Tuning a minibinder against the iron-sulfur subunit of ubiquinol-cytochrome c reductase

The binder covers a surface of the bacterial ubiquinol-cytochrome c reductase iron-sulfur subunit made of loops, neighboring strands and part of a helix near the start of the chain. The loops offer nonpolar side chains for packing, alongside glycines whose exposed backbone can form hydrogen bonds. All structures and binding outcomes described here are computed, and none comes from experiment.

Target sequence: MSHTDDHSGSRRDFLYYATAGTGIVATGAAVWPLVNQMNASADVRALSSILVDVSDLEVGTQLTVKWRGKPVFIRRRDETDIKLARETPLEDLVDTESRNKNKPDTDASDQNRTLDENGEWLVMIGVCTHLGCVPLGGASGDFGGWFCPCHGSHYDSAGRIRKGPAPRNLDVPVSAWFDDTTIKLG

Starting binder, 94 residues: EHYKLFVKWKKNGEEKYMWIEYDPEKDGYVIYYFDDNGEENELYITESQFREYLETQMQIFGIEEEDDDNYPYEYYYYDDDDPYEMYLKIKKFR

Each mutant is made from, and compared with, the working design, meaning the best design so far. Mutations always refer to binder residues.

What does E21N/D82W do, changing the second strand and a loop?

Prediction: The pair is predicted to be tolerated, with no gain, and the working design stays. N21 removes a negative charge close to target D13 but keeps only a glancing contact with target S10. D82 hardly reaches target K70, whereas W82 lies against target G69, K70, P71, V127 and V134. Added contact does not necessarily improve a design.

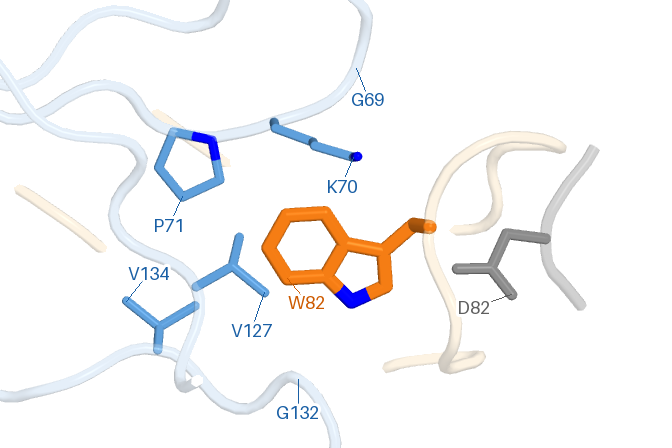
D82W beside target G69, K70, P71 and V134, with the old side chain gray, the new one orange and target residues blue. Each close-up shows one of several predicted models, with close polar atoms joined by dashes; the description keeps to bonds found in a majority of the models.

How does I60R/Y76M, in the helix and fifth strand, affect binding?

Prediction: Predicted affinity falls sharply, and the mutant is dropped. Binder I60 rests against target P71 and V134 and makes a backbone hydrogen bond to target K66, while binder Y76 covers target I24 and V25. The mutant cannot be placed reliably. A charged arginine may suit the nonpolar patch poorly, though Y76M could also contribute.

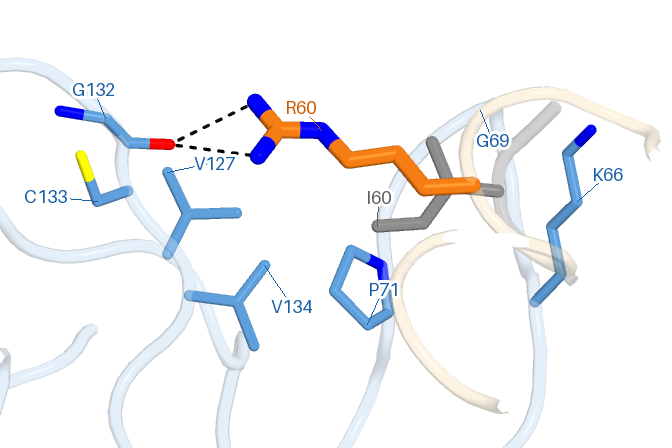
I60R with target K66, P71 and V134.

What happens with Y76W alone?

Prediction: Predicted affinity is about unchanged, so tyrosine stays. Y76 packs against target I24 and V25, while the larger tryptophan only grazes V25. Elsewhere, a hydrogen bond to target S10 and a salt bridge to target R11 disappear, which suggests that these contacts contribute little.

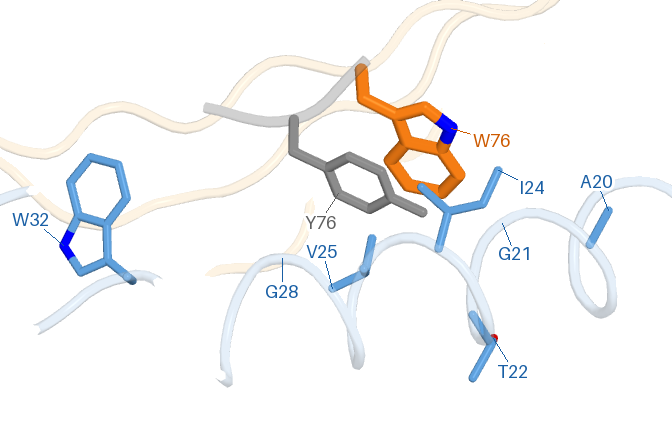
Y76W near target I24, V25 and W32.

How does D35W/Y53Q, in the third strand and the helix, fare?

Prediction: This mutant is predicted to bind far worse and is set aside. Binder D35 only brushes target H151, but Y53 lies across target V134, P135 and L136 and hydrogen bonds to the V134 backbone. No dependable bound arrangement emerges for the mutant. Glutamine probably cannot replace the ring's broad surface, although the bulk of W35 may also interfere.

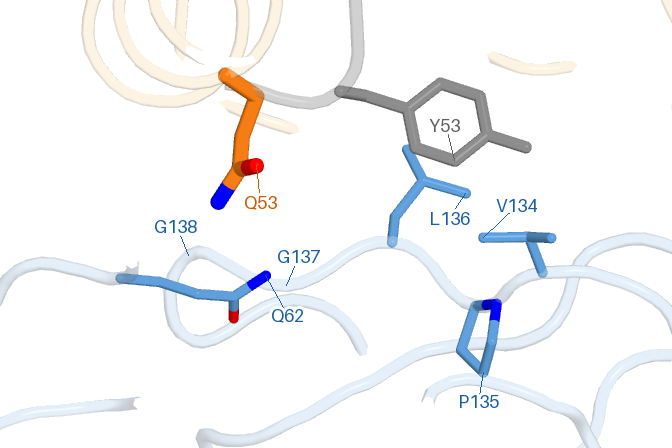
Y53Q with target V134, P135 and L136.

What follows from E14L/Y53G, in the second strand and the helix?

Prediction: The pair is predicted to be severely damaging and is not kept. Binder E14 has only marginal contact with target L131 and H151. Glycine removes the whole side chain at position 53 and tends to destabilize helices, and the mutant's placement is uncertain. Both mutants lacking Y53 point to a need for it, but neither changes it alone.

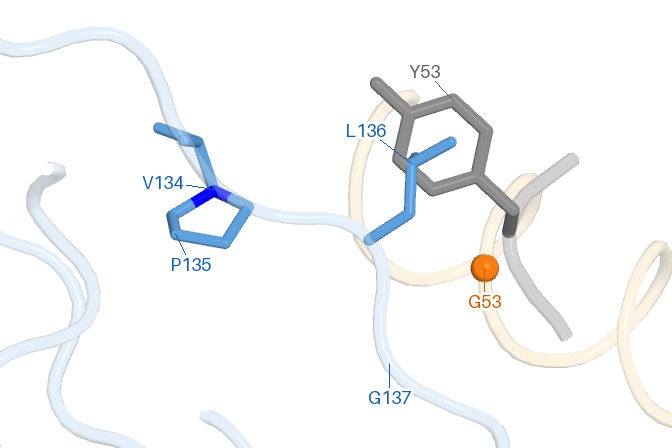
Y53G beside target V134, P135, L136 and G137.

What is the effect of F6Y/M18Q/Y33E/L43N, spread over four strands?

Prediction: Predicted affinity decreases greatly, so the working design stands. Binder F6 contacts target Y17 and A18, while M18, Y33 and L43 together cover target F147 and P149. The mutant yields no trustworthy complex. Making that cover polar or charged plausibly spoils its fit to the two nonpolar rings, but no single mutation can be blamed.

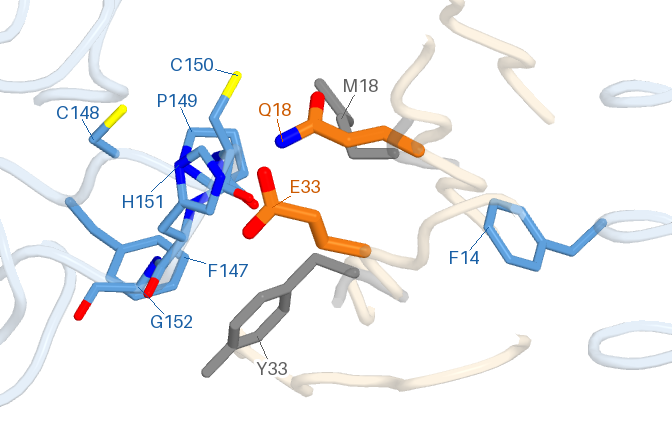
Y33E and M18Q with target F147, P149 and H151.

What does the charge reversal E40R do in the fourth strand?

Prediction: Predicted affinity rises, and this mutant becomes the working design. E40 forms a salt bridge with target R11, whereas R40 has no lasting target contact. The binder shifts, bringing its Y75 against target H7, while its K4 loses a salt bridge to target D13 and its F6 leaves target Y17 and A18. These contacts do not readily explain the gain.

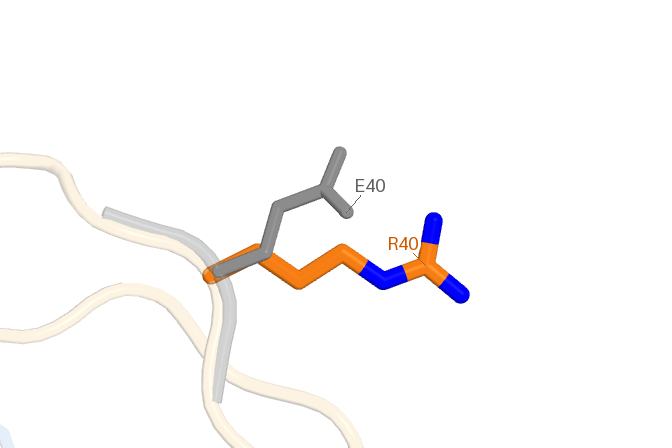
E40R, with no target residue close enough to be drawn.

Does D80E, in a loop, change binding?

Prediction: It is predicted to be tolerated without benefit, and the working design stays. Neither acidic side chain holds a target contact, so the extra length has no evident partner. The binder moves, its K11 meeting target L131 as its Y75 leaves target H7.

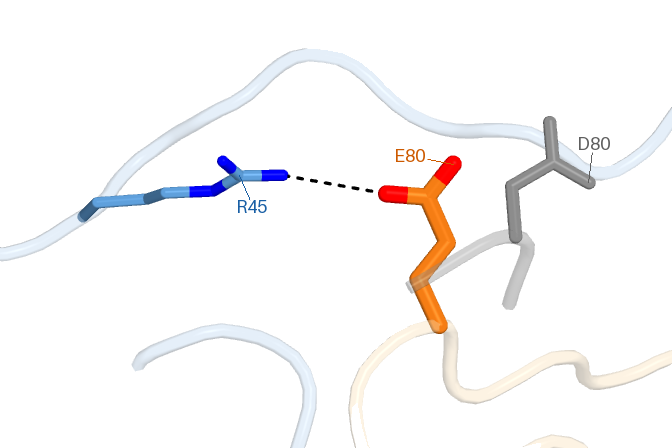
D80E near target R45.

How does the binder respond to Q49V in its helix?

Prediction: The mutant is predicted to bind much worse and is discarded. Q49 sits against target G138 and hydrogen bonds to its backbone, and with valine there the binder has no reliable placement. Valine's side chain cannot make that bond, and its branching near the backbone suits helices poorly. Either could account for the loss.

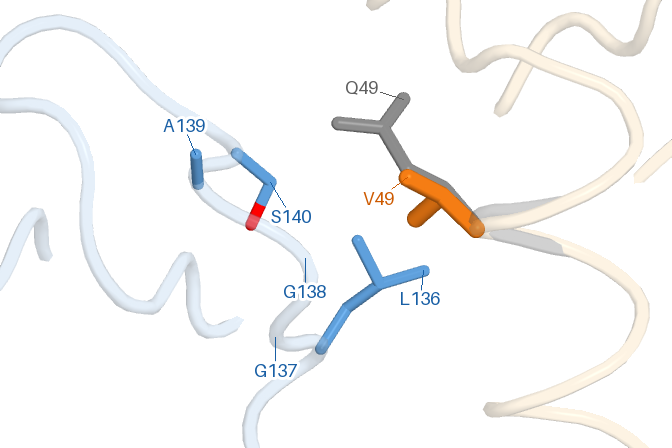
Q49V with target L136, G138 and S140.

What about Q49L/E74L, in the helix and fifth strand?

Prediction: Predicted affinity decreases, and neither mutation is kept. L49 trades the hydrogen bond to target G138 for packing against target L136, and L74 gives up a hydrogen bond to target H3. The binder shifts, gaining contacts near target H151 but losing a hydrogen bond to target T64. Both replacements of Q49 suggest that its polar tip matters. Leucine's packing may soften the loss compared with valine, though E74L clouds the comparison.

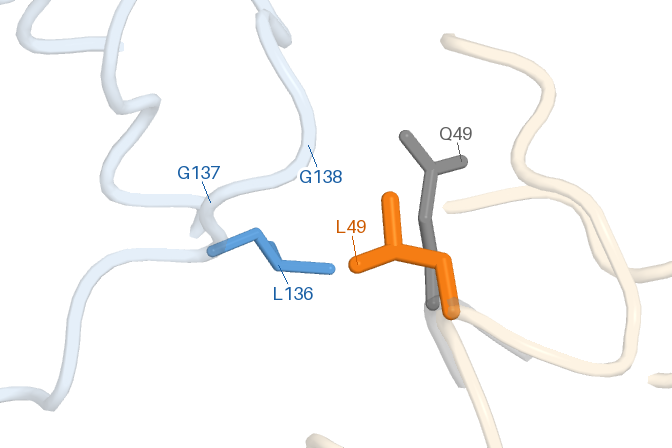
Q49L beside target L136, G137 and G138.

What comes of L43K/Q59L, in the fourth strand and the helix?

Prediction: The pair is predicted to be advantageous and joins E40R in the working design. K43 keeps leucine's contact with target F147 and adds a hydrogen bond to the backbone of target S140, as befits a long carbon chain with a polar end. L59 packs against target T64, V65 and K66, which glutamine only skims. The binder shifts, and its Y53 loses its hydrogen bond to target V134 and its contact with P135. Either mutation, or both, may supply the gain.

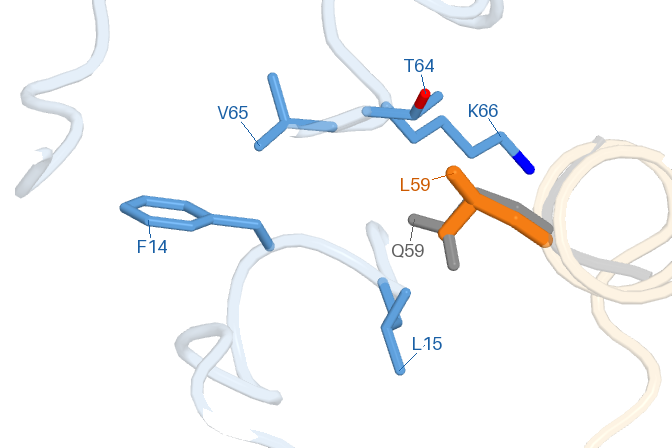
Q59L with target T64, V65 and K66.

What happens when Y75F removes a hydroxyl from the fifth strand?

Prediction: Predicted affinity holds level, and Y75 stays. In the current working design, Y75 hydrogen bonds to the backbone of target G69. Phenylalanine has no persistent contact in the shifted complex, so that bond appears dispensable.

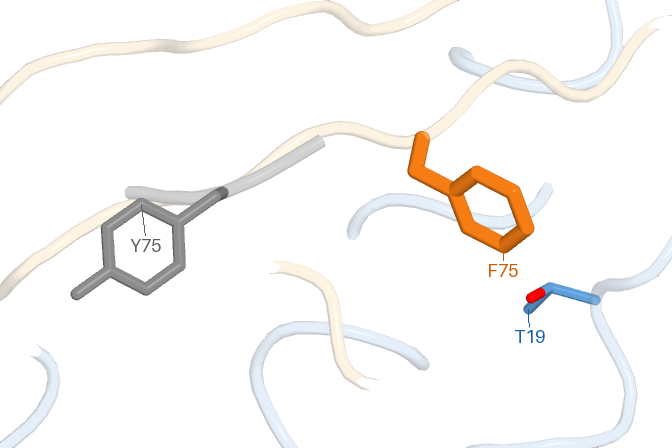
Y75F near target T19.

How does K16R, in the second strand, compare?

Prediction: The mutant is predicted to bind about equally well, leaving the working design as it is. K16 scarcely meets target H151, while R16 packs against it and forms a hydrogen bond as the binder shifts. Arginine's flat end suits a histidine ring, yet the closer contact brings no clear benefit here.

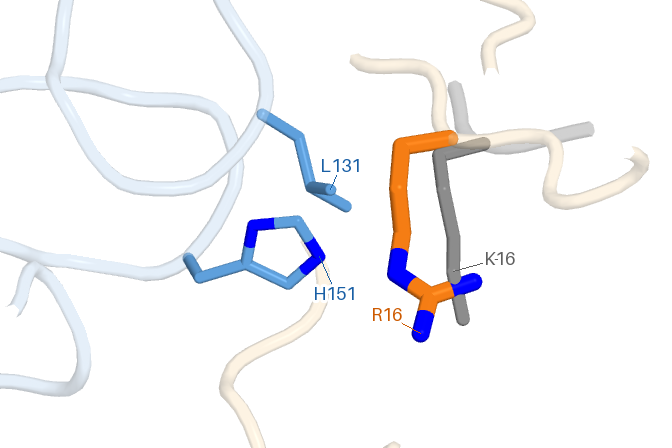
K16R with target L131 and H151.

What does P72F do in the loop before the fifth strand?

Prediction: It is predicted to be tolerated but no better, and is not adopted. The binder shifts, but neither proline nor phenylalanine keeps contact with the target, so the aromatic ring seems to have nothing there to cover.

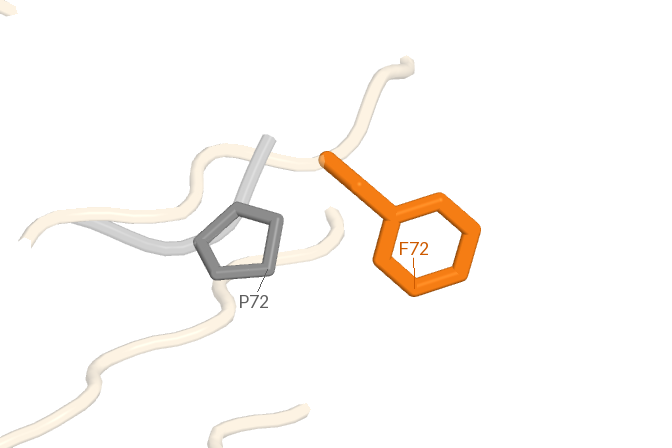
P72F, with no target residue near enough to show.

Does N41K, in the fourth strand, alter binding?

Prediction: Predicted affinity stays about the same, and N41 remains. Although the binder shifts, neither side chain engages the target. A further positive charge next to binder R40 apparently offers no general advantage.

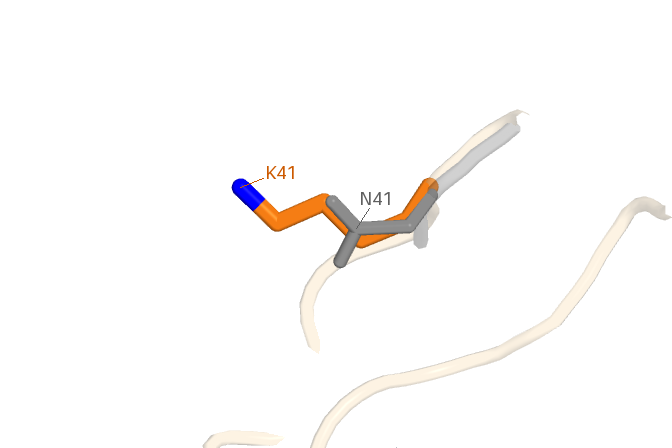
N41K, with no target residue within drawing range.

How does W9M/K16R/Q57M/D80E fare, changing two strands, the helix and a loop?

Prediction: Predicted affinity increases, and all four mutations are carried forward. W9 contacts target L131 and hydrogen bonds to its backbone, whereas M9 settles against target G132 and C133. M57 packs against target V134, which Q57 only grazes. R16 again bonds to target H151, and E80 has no stable partner. The binder shifts, and its E52 loses a hydrogen bond to target Q62. Since K16R and D80E are each neutral alone, the flexible, nonpolar methionines are the likelier source of the gain, but neither is isolated and the mutations may cooperate.

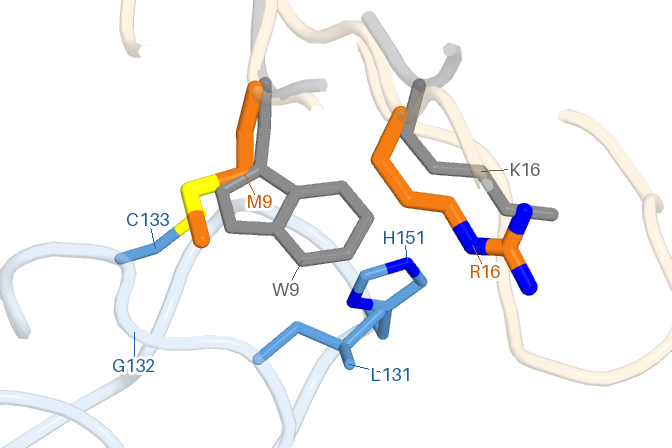
W9M and K16R with target L131, G132, C133 and H151.

The best design overall carries W9M/K16R/E40R/L43K/Q57M/Q59L/D80E. It is predicted to bind far better than the starting binder, and its interface is modelled with confidence.

Final sequence: EHYKLFVKMKKNGEERYMWIEYDPEKDGYVIYYFDDNGERNEKYITESQFREYLETMMLIFGIEEEDDDNYPYEYYYYDEDDPYEMYLKIKKFR

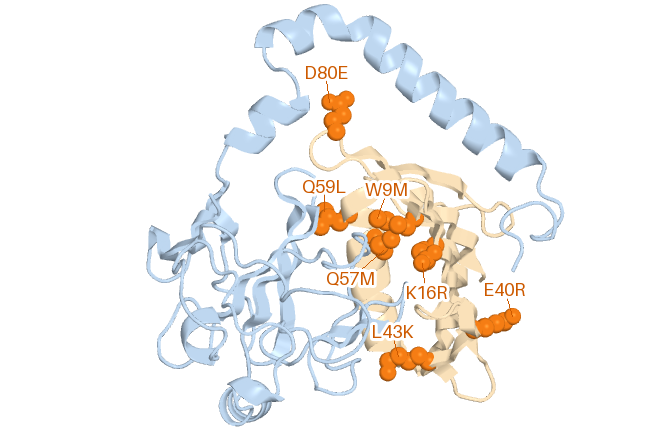
The whole final complex, with the target pale blue, the binder pale orange and side chains that differ from the start as orange spheres.

The predictions favor a binder that covers the target's nonpolar loop residues while hydrogen bonding to the nearby backbone. On the binder helix, that means glutamine at 49 for target G138 and tyrosine at 53 across target V134, P135 and L136, its bond to V134 being present again in the final complex. Nonpolar side chains at 57, 59 and 60 meet target V134, T64 to K66, and P71, respectively. On the binder strands, M18, I31 and Y33 cover target F147 and P149, with lysine at 43 both packing and reaching the S140 backbone. Binder M9 and R16 extend the interface to target C133 and H151.

The predictions argue against replacing Q49 with a nonpolar residue, especially valine. Less certainly, because these mutations come in groups, they disfavor removing the ring of Y53, placing arginine at 60, or lining the face over target F147 and P149 with amides and acids. Added aromatic bulk at 72, 76 or 82 brings no predicted gain, so the favored course is to preserve the fit to the target loops and judge each new contact by its effect on the whole complex.